Substitutions in a minibinder against a DUF4142 domain-containing protein

The target is a DUF4142 domain-containing protein from Burkholderiaceae.

Target sequence: MMLNSFCRAAAAVMGCTALIASGCSFLQSSAEVTPVDQQFMLTAASEEIAEVDMAELAERHAGDPAVKAYGHRLAQEYTHINAELSQLADRKRVNLINAMDPANRTLYEELTNLNGKLFDREYLRAQINIHRMGNGLYESEAQAGEDADVKAFAAKNAPVGVEHLQLAQALLLKEQQAGR

Starting binder sequence: MSDEKTDAELKEVLEFGKLYEKYREAGEKGASNEEIDELIETAKKFRKDFPETVDEVIEELRKMKKK

Computed backbone of the complex, before any changes:
């Protein structure tokens, strides 16, 4: 670990002259997070945990291979986004809650009892509603957030949720059309 | 899990999803006759895979046009 060697050299803490000048600027950098930015991170983390868990249900319960593939894509993409969000939260000293909110937990439990076409329809309806709300959350932070890093995270990842909504809507329409 | 046929299907489904969301926005916020004509032409490209939905979308779009 380079940090241990650097700390031992820090008995001459001002002795690494070229590095210390840069380090002084670094020490004044603050992971400042306003209540708006903190609430975004907490809400997004909770929703995204629910998304991964529901997507794993789709791999077991979906009847349509396209819905299984949709779920697999969501699980992969939200696992990646959650890892990025966790790293950001650590830098901003925000303690994320690793649990889905009560409303999404209730929905998750309802979906667990469904299989096949019934699962597909209710899962896709849930995804549409969740993503409309979540896309609004991301857009609001990107536009009106205060911390530059949290805003950048929201702006970077917002297109992912837009595509998820578009896919879910089209899959539901395809499902309804085939089964009239 | 992800075979090439299913992945290709999801890509086509996504393109229809993009059209459908524009159609919803036109219904909620209004659209010019030119925008409506463009949506109708785009919707026709999906008739093979979504025949009933496309017919309904086109019918509703035509009702939106200024007389």
């Amino acid at each position: 670990m380079m940090l241990n060697s650097f700390c031992r050299a820090a008995a001459a803490v001002m002795g690494c002259t070229a590095l210390i000048a840069s380090g002084c600027s670094f020490l004044q950098s603050s992971a400042e997070v306003t209540p708006v930015d903190q609430q975004f991170m907490l809400t997004a983390a909770s929703e995204e945990i629910a998304e991964v868990d529901m997507a794993e249900l789709a791999e077991r319960h979906a009847g349509d291979p396209a819905v299984k593939a949709y779920g697999h894509r969501l699980a992969q993409e939200y696992t990646h986004i959650n890892a990025e969000l966790s790293q950001l939260a650590d830098r901003k000293r925000v303690n994320l809650i690793n649990a889905m909110d009560p409303a999404n937990r209730t929905l998750y439990e309802e979906l667990t009892n469904l299989n096949g076409k019934l699962f597909d329809r209710e899962y896709l309806r849930a995804q549409i509603n969740i993503h409309r709300m979540g896309n609004g959350l991301y857009e609001s932070e990107a536009q009106a957030g205060e911390d530059a890093d949290v805003k950048a995270f929201a702006a970077k990842n917002a297109p992912v949720g837009v595509e998820h909504l578009q896919l879910a809507q089209a899959l539901l329409l395809k499902e309804q059309q085939a089964g009239r | 899990m992800s075979d090439e046929k299913t992945d290709a299907e999801l890509k086509e489904v996504l393109e229809f999803g993009k059209l459908y969301e524009k159609y919803r926005e036109a219904g909620e916020k209004g659209a010019s006759n030119e925008e409506i004509d463009e949506l109708i032409e785009t919707a026709k490209k999906f008739r093979k895979d979504f025949p009933e939905t496309v017919d309904e979308v086109i019918e509703e779009l035509r009702k939106m046009k200024k007389k």

However plausible they look, the structures and binding effects described here are computed predictions, not measurements.

1. Problem: Is the Val13Ala variant an improvement over the starting design for binding the target? Solution: Yes, a predicted improvement, and it becomes the current lead. In the binder's first helix, Val13 rests against target Leu167, Ala170 and Leu171. Alanine only grazes these residues and target Gln166. Since less contact goes with a better result, the branched valine may be too bulky for this spot. Alanine also favors a helical backbone more than valine does, which could contribute.

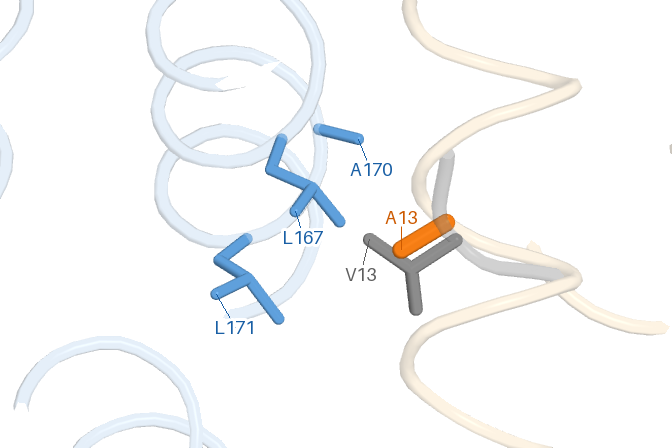
Val13Ala, with the old side chain in gray, the new one in orange, and target Leu167, Ala170 and Leu171 in blue. Here and below, any dashes link polar atoms that lie close in one sampled model; the text follows the consensus of the predictions, so the two can differ.

2. Problem: Does the Phe50Asp variant bind the target less or more avidly than the current lead? Solution: Far less avidly, by prediction, so Phe50 stays. This binder loop residue lays its ring against target Lys174, whose long side chain offers a hydrocarbon surface. Aspartate could in principle pair with the lysine's charge, but the variant cannot be placed reliably on the target. The likely inference is that a short, charged side chain cannot replace the ring's broad nonpolar face.

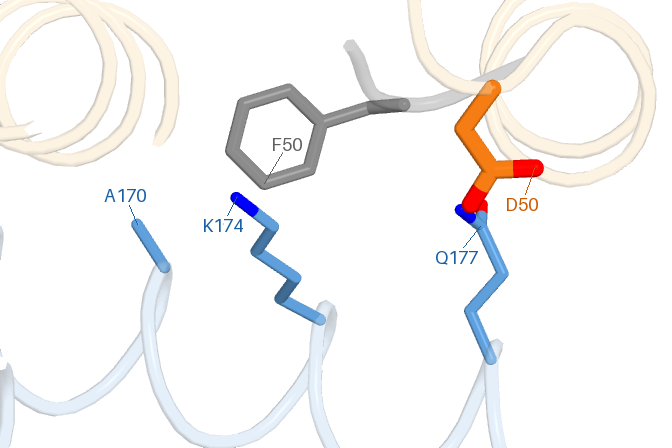
Phe50Asp, with the variant laid onto the earlier design's pose, beside target Ala170, Lys174 and Gln177.

3. Problem: Does Leu14Phe+Glu52Thr weaken binding? Solution: Yes, predicted binding falls sharply, and neither substitution is kept. Binder Leu14, in the first helix, lies against target Glu163 and Leu167. Binder Glu52, in the third helix, leans on target Gln177 and hydrogen-bonds to it through its own backbone. The variant has no dependable bound structure, so its contacts are unknown. Phenylalanine may crowd the interface, or the branched threonine may unsettle its helix, but their effects cannot be separated.

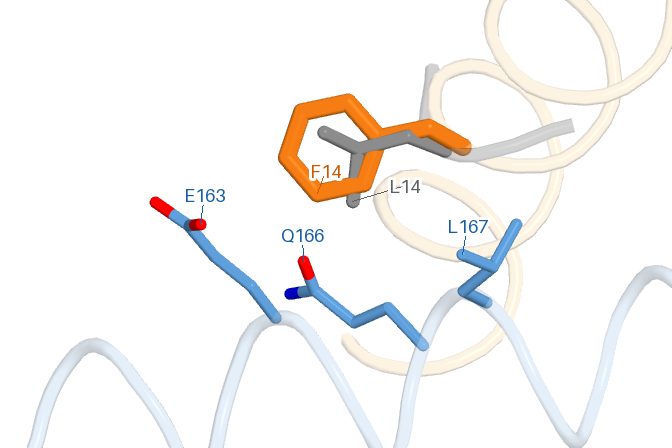
Leu14Phe beside target Glu163, Gln166 and Leu167.

4. Problem: Is the Ser32Thr variant an improvement over the current lead? Solution: No, it is predicted to be on par, and Ser32 is retained. Position 32 lies in a binder loop, where neither serine nor threonine makes lasting contact with the target. Exchanging one small hydroxyl-bearing side chain for another away from the interface probably leaves the binding surface as it is.

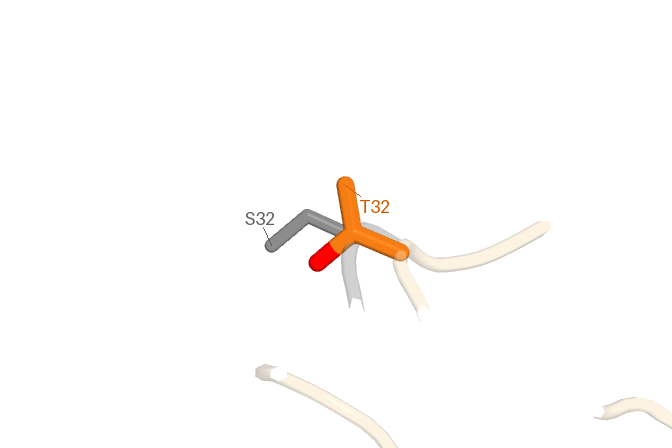
Ser32Thr, with no target residue close enough to be drawn.

5. Problem: Does the Ala13Trp variant bind less or more avidly than the current lead? Solution: Less avidly in the prediction, so Ala13 stays. Where alanine only brushes the target, tryptophan presses against target Leu171 and Lys174. Binder Phe16 also gains contact with target Leu173, and binder Phe50 with target Gln177. Meanwhile binder Glu9 loses its salt bridge to target Lys174, along with an unfavorable approach to the like-charged target Asp64. The large ring seems to rearrange the interface at a net cost. As with valine, more contact here does not appear to mean a better fit.

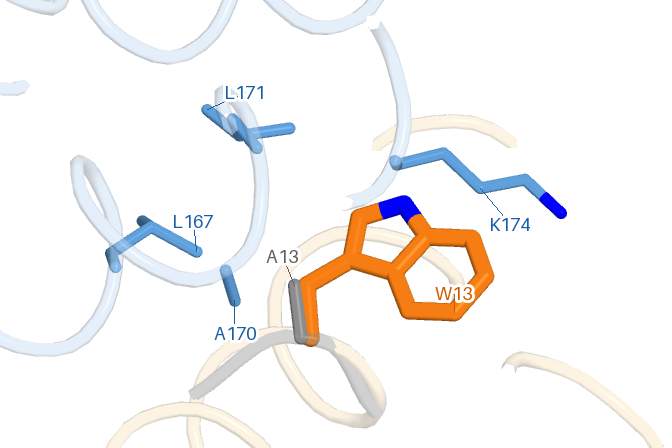
Ala13Trp beside target Leu167, Ala170, Leu171 and Lys174.

6. Problem: Does Lys18Thr+Phe50His weaken binding? Solution: Yes, it is predicted to weaken it greatly, and the current lead stands. Binder Lys18, in the first helix, lies along target Gln166, and binder Phe50 meets target Lys174. With both replaced, no trustworthy bound arrangement emerges. Histidine is smaller and more polar than phenylalanine, so a loss at position 50 would agree with step 2. However, threonine also shortens the reach of position 18 and suits a helix less well, so either substitution could be responsible.

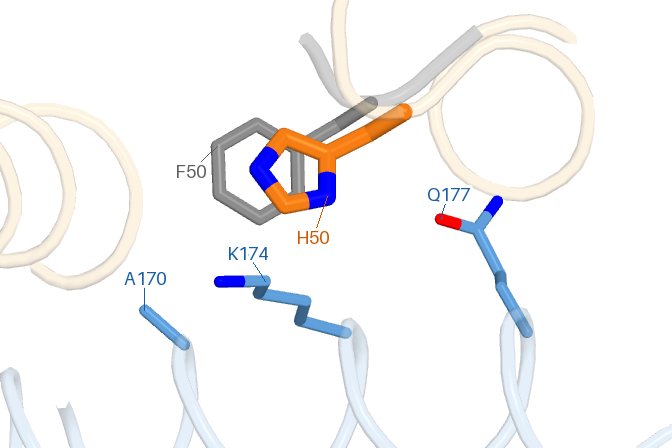
Phe50His beside target Ala170, Lys174 and Gln177.

7. Problem: Is the Phe16Leu+Glu52Thr variant an improvement over the current lead? Solution: No, it is a large predicted setback, and both substitutions are dropped. Binder Phe16, in the first helix, lightly touches target Ala170 and Leu173, while binder Glu52 engages target Gln177. The variant's placement is too uncertain to reveal new contacts. Glu52Thr is shared with step 3, which casts suspicion on it, but it has a partner each time. Losing the aromatic ring at position 16 may matter too.

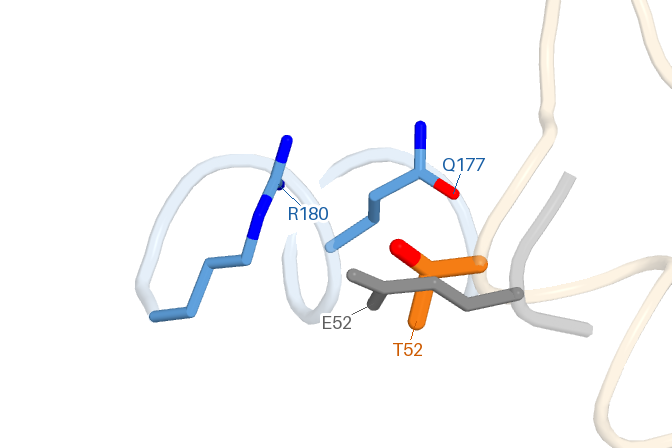
Glu52Thr beside target Gln177 and Arg180.

8. Problem: Does the Pro51Asn variant bind less or more avidly than the current lead? Solution: Far less avidly, as computed, so Pro51 remains. This proline sits at the start of the binder's third helix and makes only glancing contact with target Gln177. With asparagine, the binder finds no convincing position on the target. So light a contact hardly explains the loss. Proline's rigid backbone may instead hold its binder neighbors, Phe50 and Glu52, where they can meet the target.

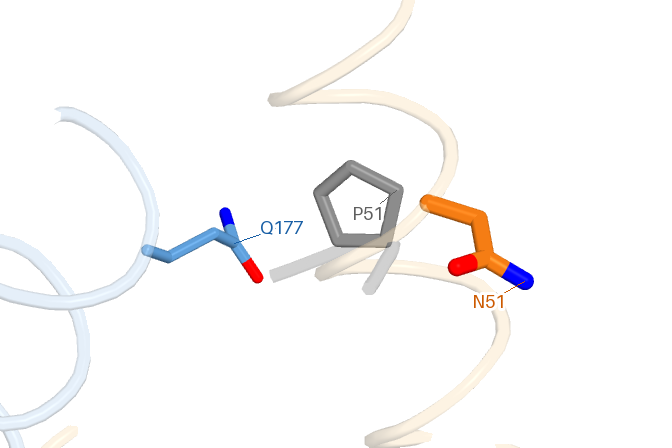
Pro51Asn, with the variant laid onto the earlier design's pose, beside target Gln177.

9. Problem: Does Glu21Ile+Glu52Asp weaken binding? Solution: Yes, modelled binding is much weaker, and the pair is not carried forward. Binder Glu21, in the first helix, just reaches target Arg132, whereas isoleucine skims target Gln166 and Gln169. At binder position 52, aspartate keeps the contact and backbone hydrogen bond with target Gln177 and adds a salt bridge to target Arg180. These contacts do not explain the result. A branched, nonpolar isoleucine may sit poorly beside the glutamines, or the shorter aspartate may strain the fit.

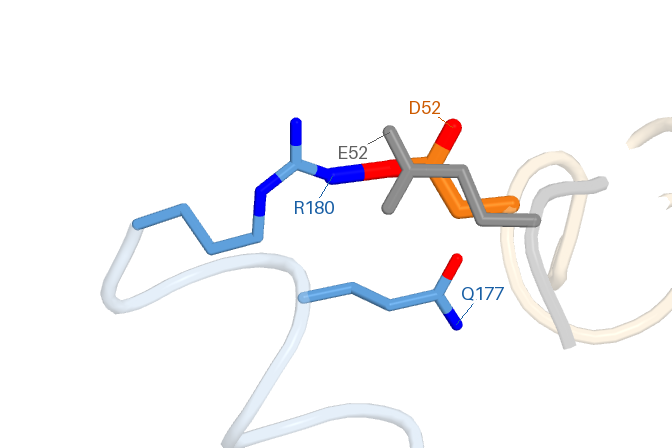
Glu52Asp beside target Gln177 and Arg180.

10. Problem: Is the Tyr20Leu variant an improvement over the current lead? Solution: No, it is predicted to be far worse, and Tyr20 stays. From the binder's first helix, the tyrosine lies across target Gln169 and Leu173. Its ring and hydroxyl suit such a partly nonpolar, partly polar surface. The leucine variant yields no reliable complex, which suggests that hydrophobicity alone is insufficient and that the ring's reach or flat shape matters.

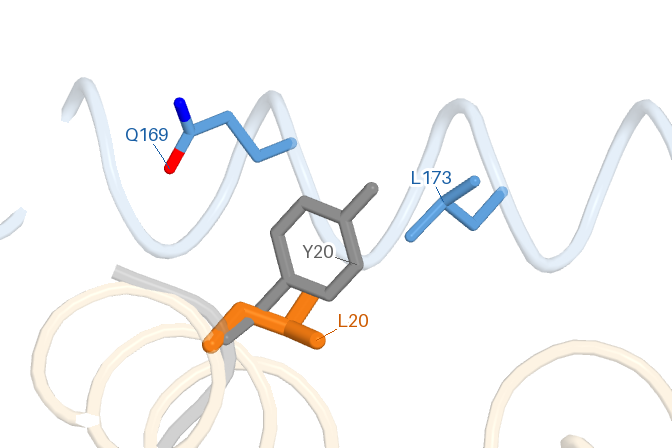
Tyr20Leu beside target Gln169 and Leu173.

11. Problem: Does the Gly17Asn variant bind less or more avidly than the current lead? Solution: It is expected to bind far less avidly, so Gly17 is kept. This glycine, in the binder's first helix, comes just within reach of target Gln166 and Ala170. With asparagine, the bound position becomes uncertain. Glycine has no side chain, so even faint contact implies that the backbone passes close to the target. There is probably no room for asparagine.

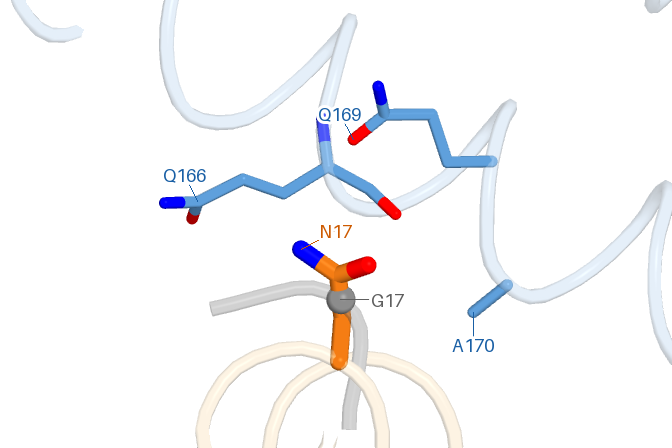
Gly17Asn beside target Gln166, Gln169 and Ala170.

12. Problem: Does Leu14Trp weaken binding? Solution: Yes, it does in the prediction, and Leu14 stays. Tryptophan preserves the leucine's contacts with target Glu163 and Leu167 and adds a hydrogen bond to target Gln166. The contacts alone therefore do not account for the decline. Accommodating the large ring may cost more than the bond returns, especially if both bonding groups could otherwise be satisfied by water.

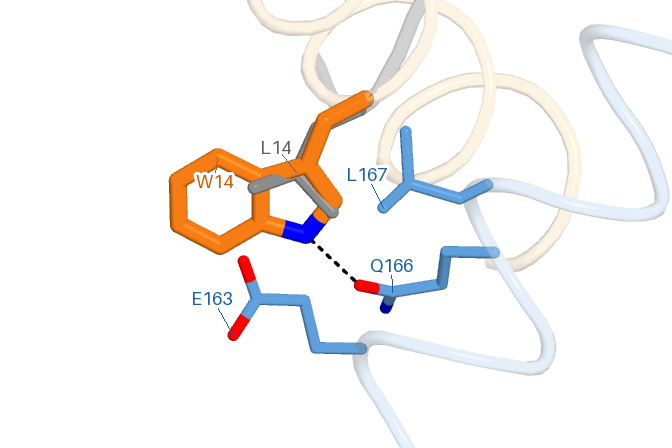
Leu14Trp beside target Glu163, Gln166 and Leu167.

13. Problem: Is the Glu21Ala+Arg24Lys variant an improvement over the current lead? Solution: Yes, a predicted improvement, and both substitutions join Val13Ala in the current lead. Both lie in the binder's first helix. Position 21 trades a faint contact with target Arg132 for a faint one with target Gln166. Binder Arg24 holds its positive charge near target Arg132, whereas lysine, though also positive, makes no persistent target contact. Reduced repulsion and alanine's preference for helices are both plausible causes, but neither substitution is tested alone.

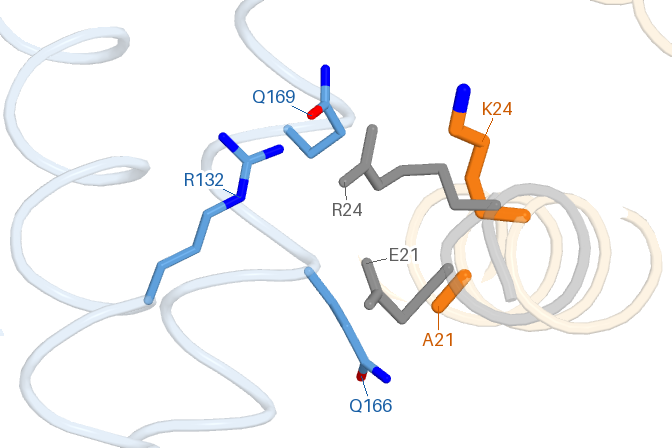
Glu21Ala+Arg24Lys beside target Arg132, Gln166 and Gln169.

14. Problem: Does the Leu14Ala variant bind less or more avidly than the current lead? Solution: About equally avidly, by prediction, so the current lead keeps Leu14. Alanine gives up the contact with target Glu163 and only grazes target Leu167, while binder Ala13 settles against target Leu171. That gain may offset the loss. Together with step 12, this suggests that position 14 tolerates a smaller side chain more readily than a much larger one.

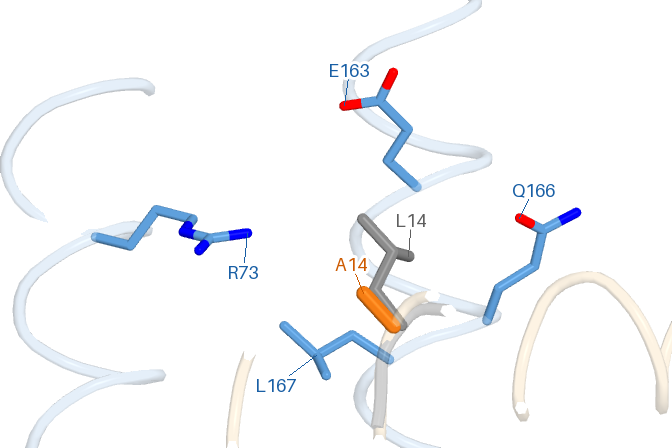
Leu14Ala beside target Arg73, Glu163, Gln166 and Leu167.

15. Problem: Does Phe50Trp weaken binding? Solution: No, it greatly strengthens predicted binding, and it enters the current lead. Before this substitution, binder Phe50 rests against target Ala170, Leu173 and Lys174. Tryptophan keeps those contacts and adds a hydrogen bond to the backbone of target Ala170, which its ring NH can donate and phenylalanine cannot. Binder Asp49 also gains contact and a salt bridge with target Lys174, and binder Ala13 closes against target Leu171. Unlike aspartate or histidine, tryptophan combines a polar group with a broad nonpolar face, which probably explains its fit.

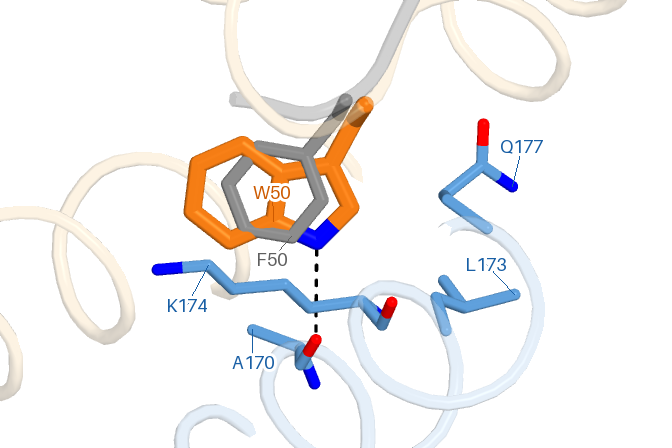
Phe50Trp beside target Ala170, Leu173, Lys174 and Gln177.

The best design overall carries Val13Ala+Glu21Ala+Arg24Lys+Phe50Trp. It ranks far above the starting design in predicted binding, and its interface is modelled with confidence.

Final binder sequence: MSDEKTDAELKEALEFGKLYAKYKEAGEKGASNEEIDELIETAKKFRKDWPETVDEVIEELRKMKKK

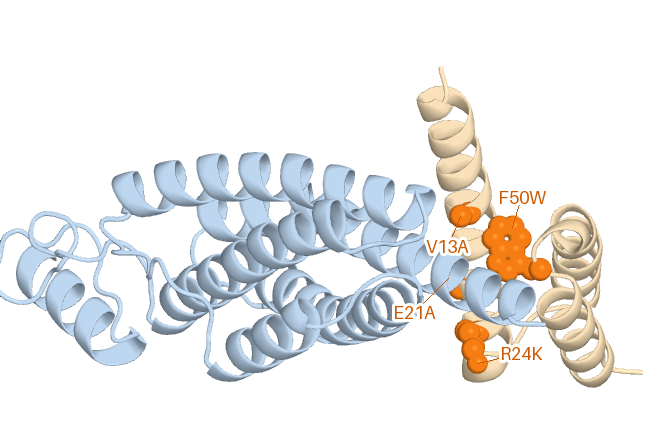
The whole final complex, with the target in pale blue, the binder in pale orange and the side chains that differ from the start as orange spheres.

The predictions favor a binder that covers the target's helical stretch from Glu163 to Gln177 with a mix of aromatic and very small side chains. Binder position 50 does best with tryptophan, which covers target Ala170, Leu173 and Lys174 and bonds to the target backbone. Binder position 20 favors tyrosine over leucine. Where the helices approach closely, the binder does best with alanine at 13 and glycine at 17, while position 14 accepts leucine or alanine. Binder Pro51 is worth preserving, and Ala21 and Lys24 are favored as a pair.

In the final model, binder Leu10 adds nonpolar contact with target Ala66, Ala69 and Leu167. Binder Glu9 and Asp49 pair with target Lys174, binder Glu52 pairs with target Arg180, and binder Glu52 and Thr53 hydrogen-bond to target Gln177, although no step isolates these contributions. On the binder, the predictions argue against added bulk at 13 and 17, tryptophan at 14, a small polar residue at 50, and loss of Tyr20 or Pro51. Replacing Glu52 also looks risky, though that evidence comes only from paired substitutions.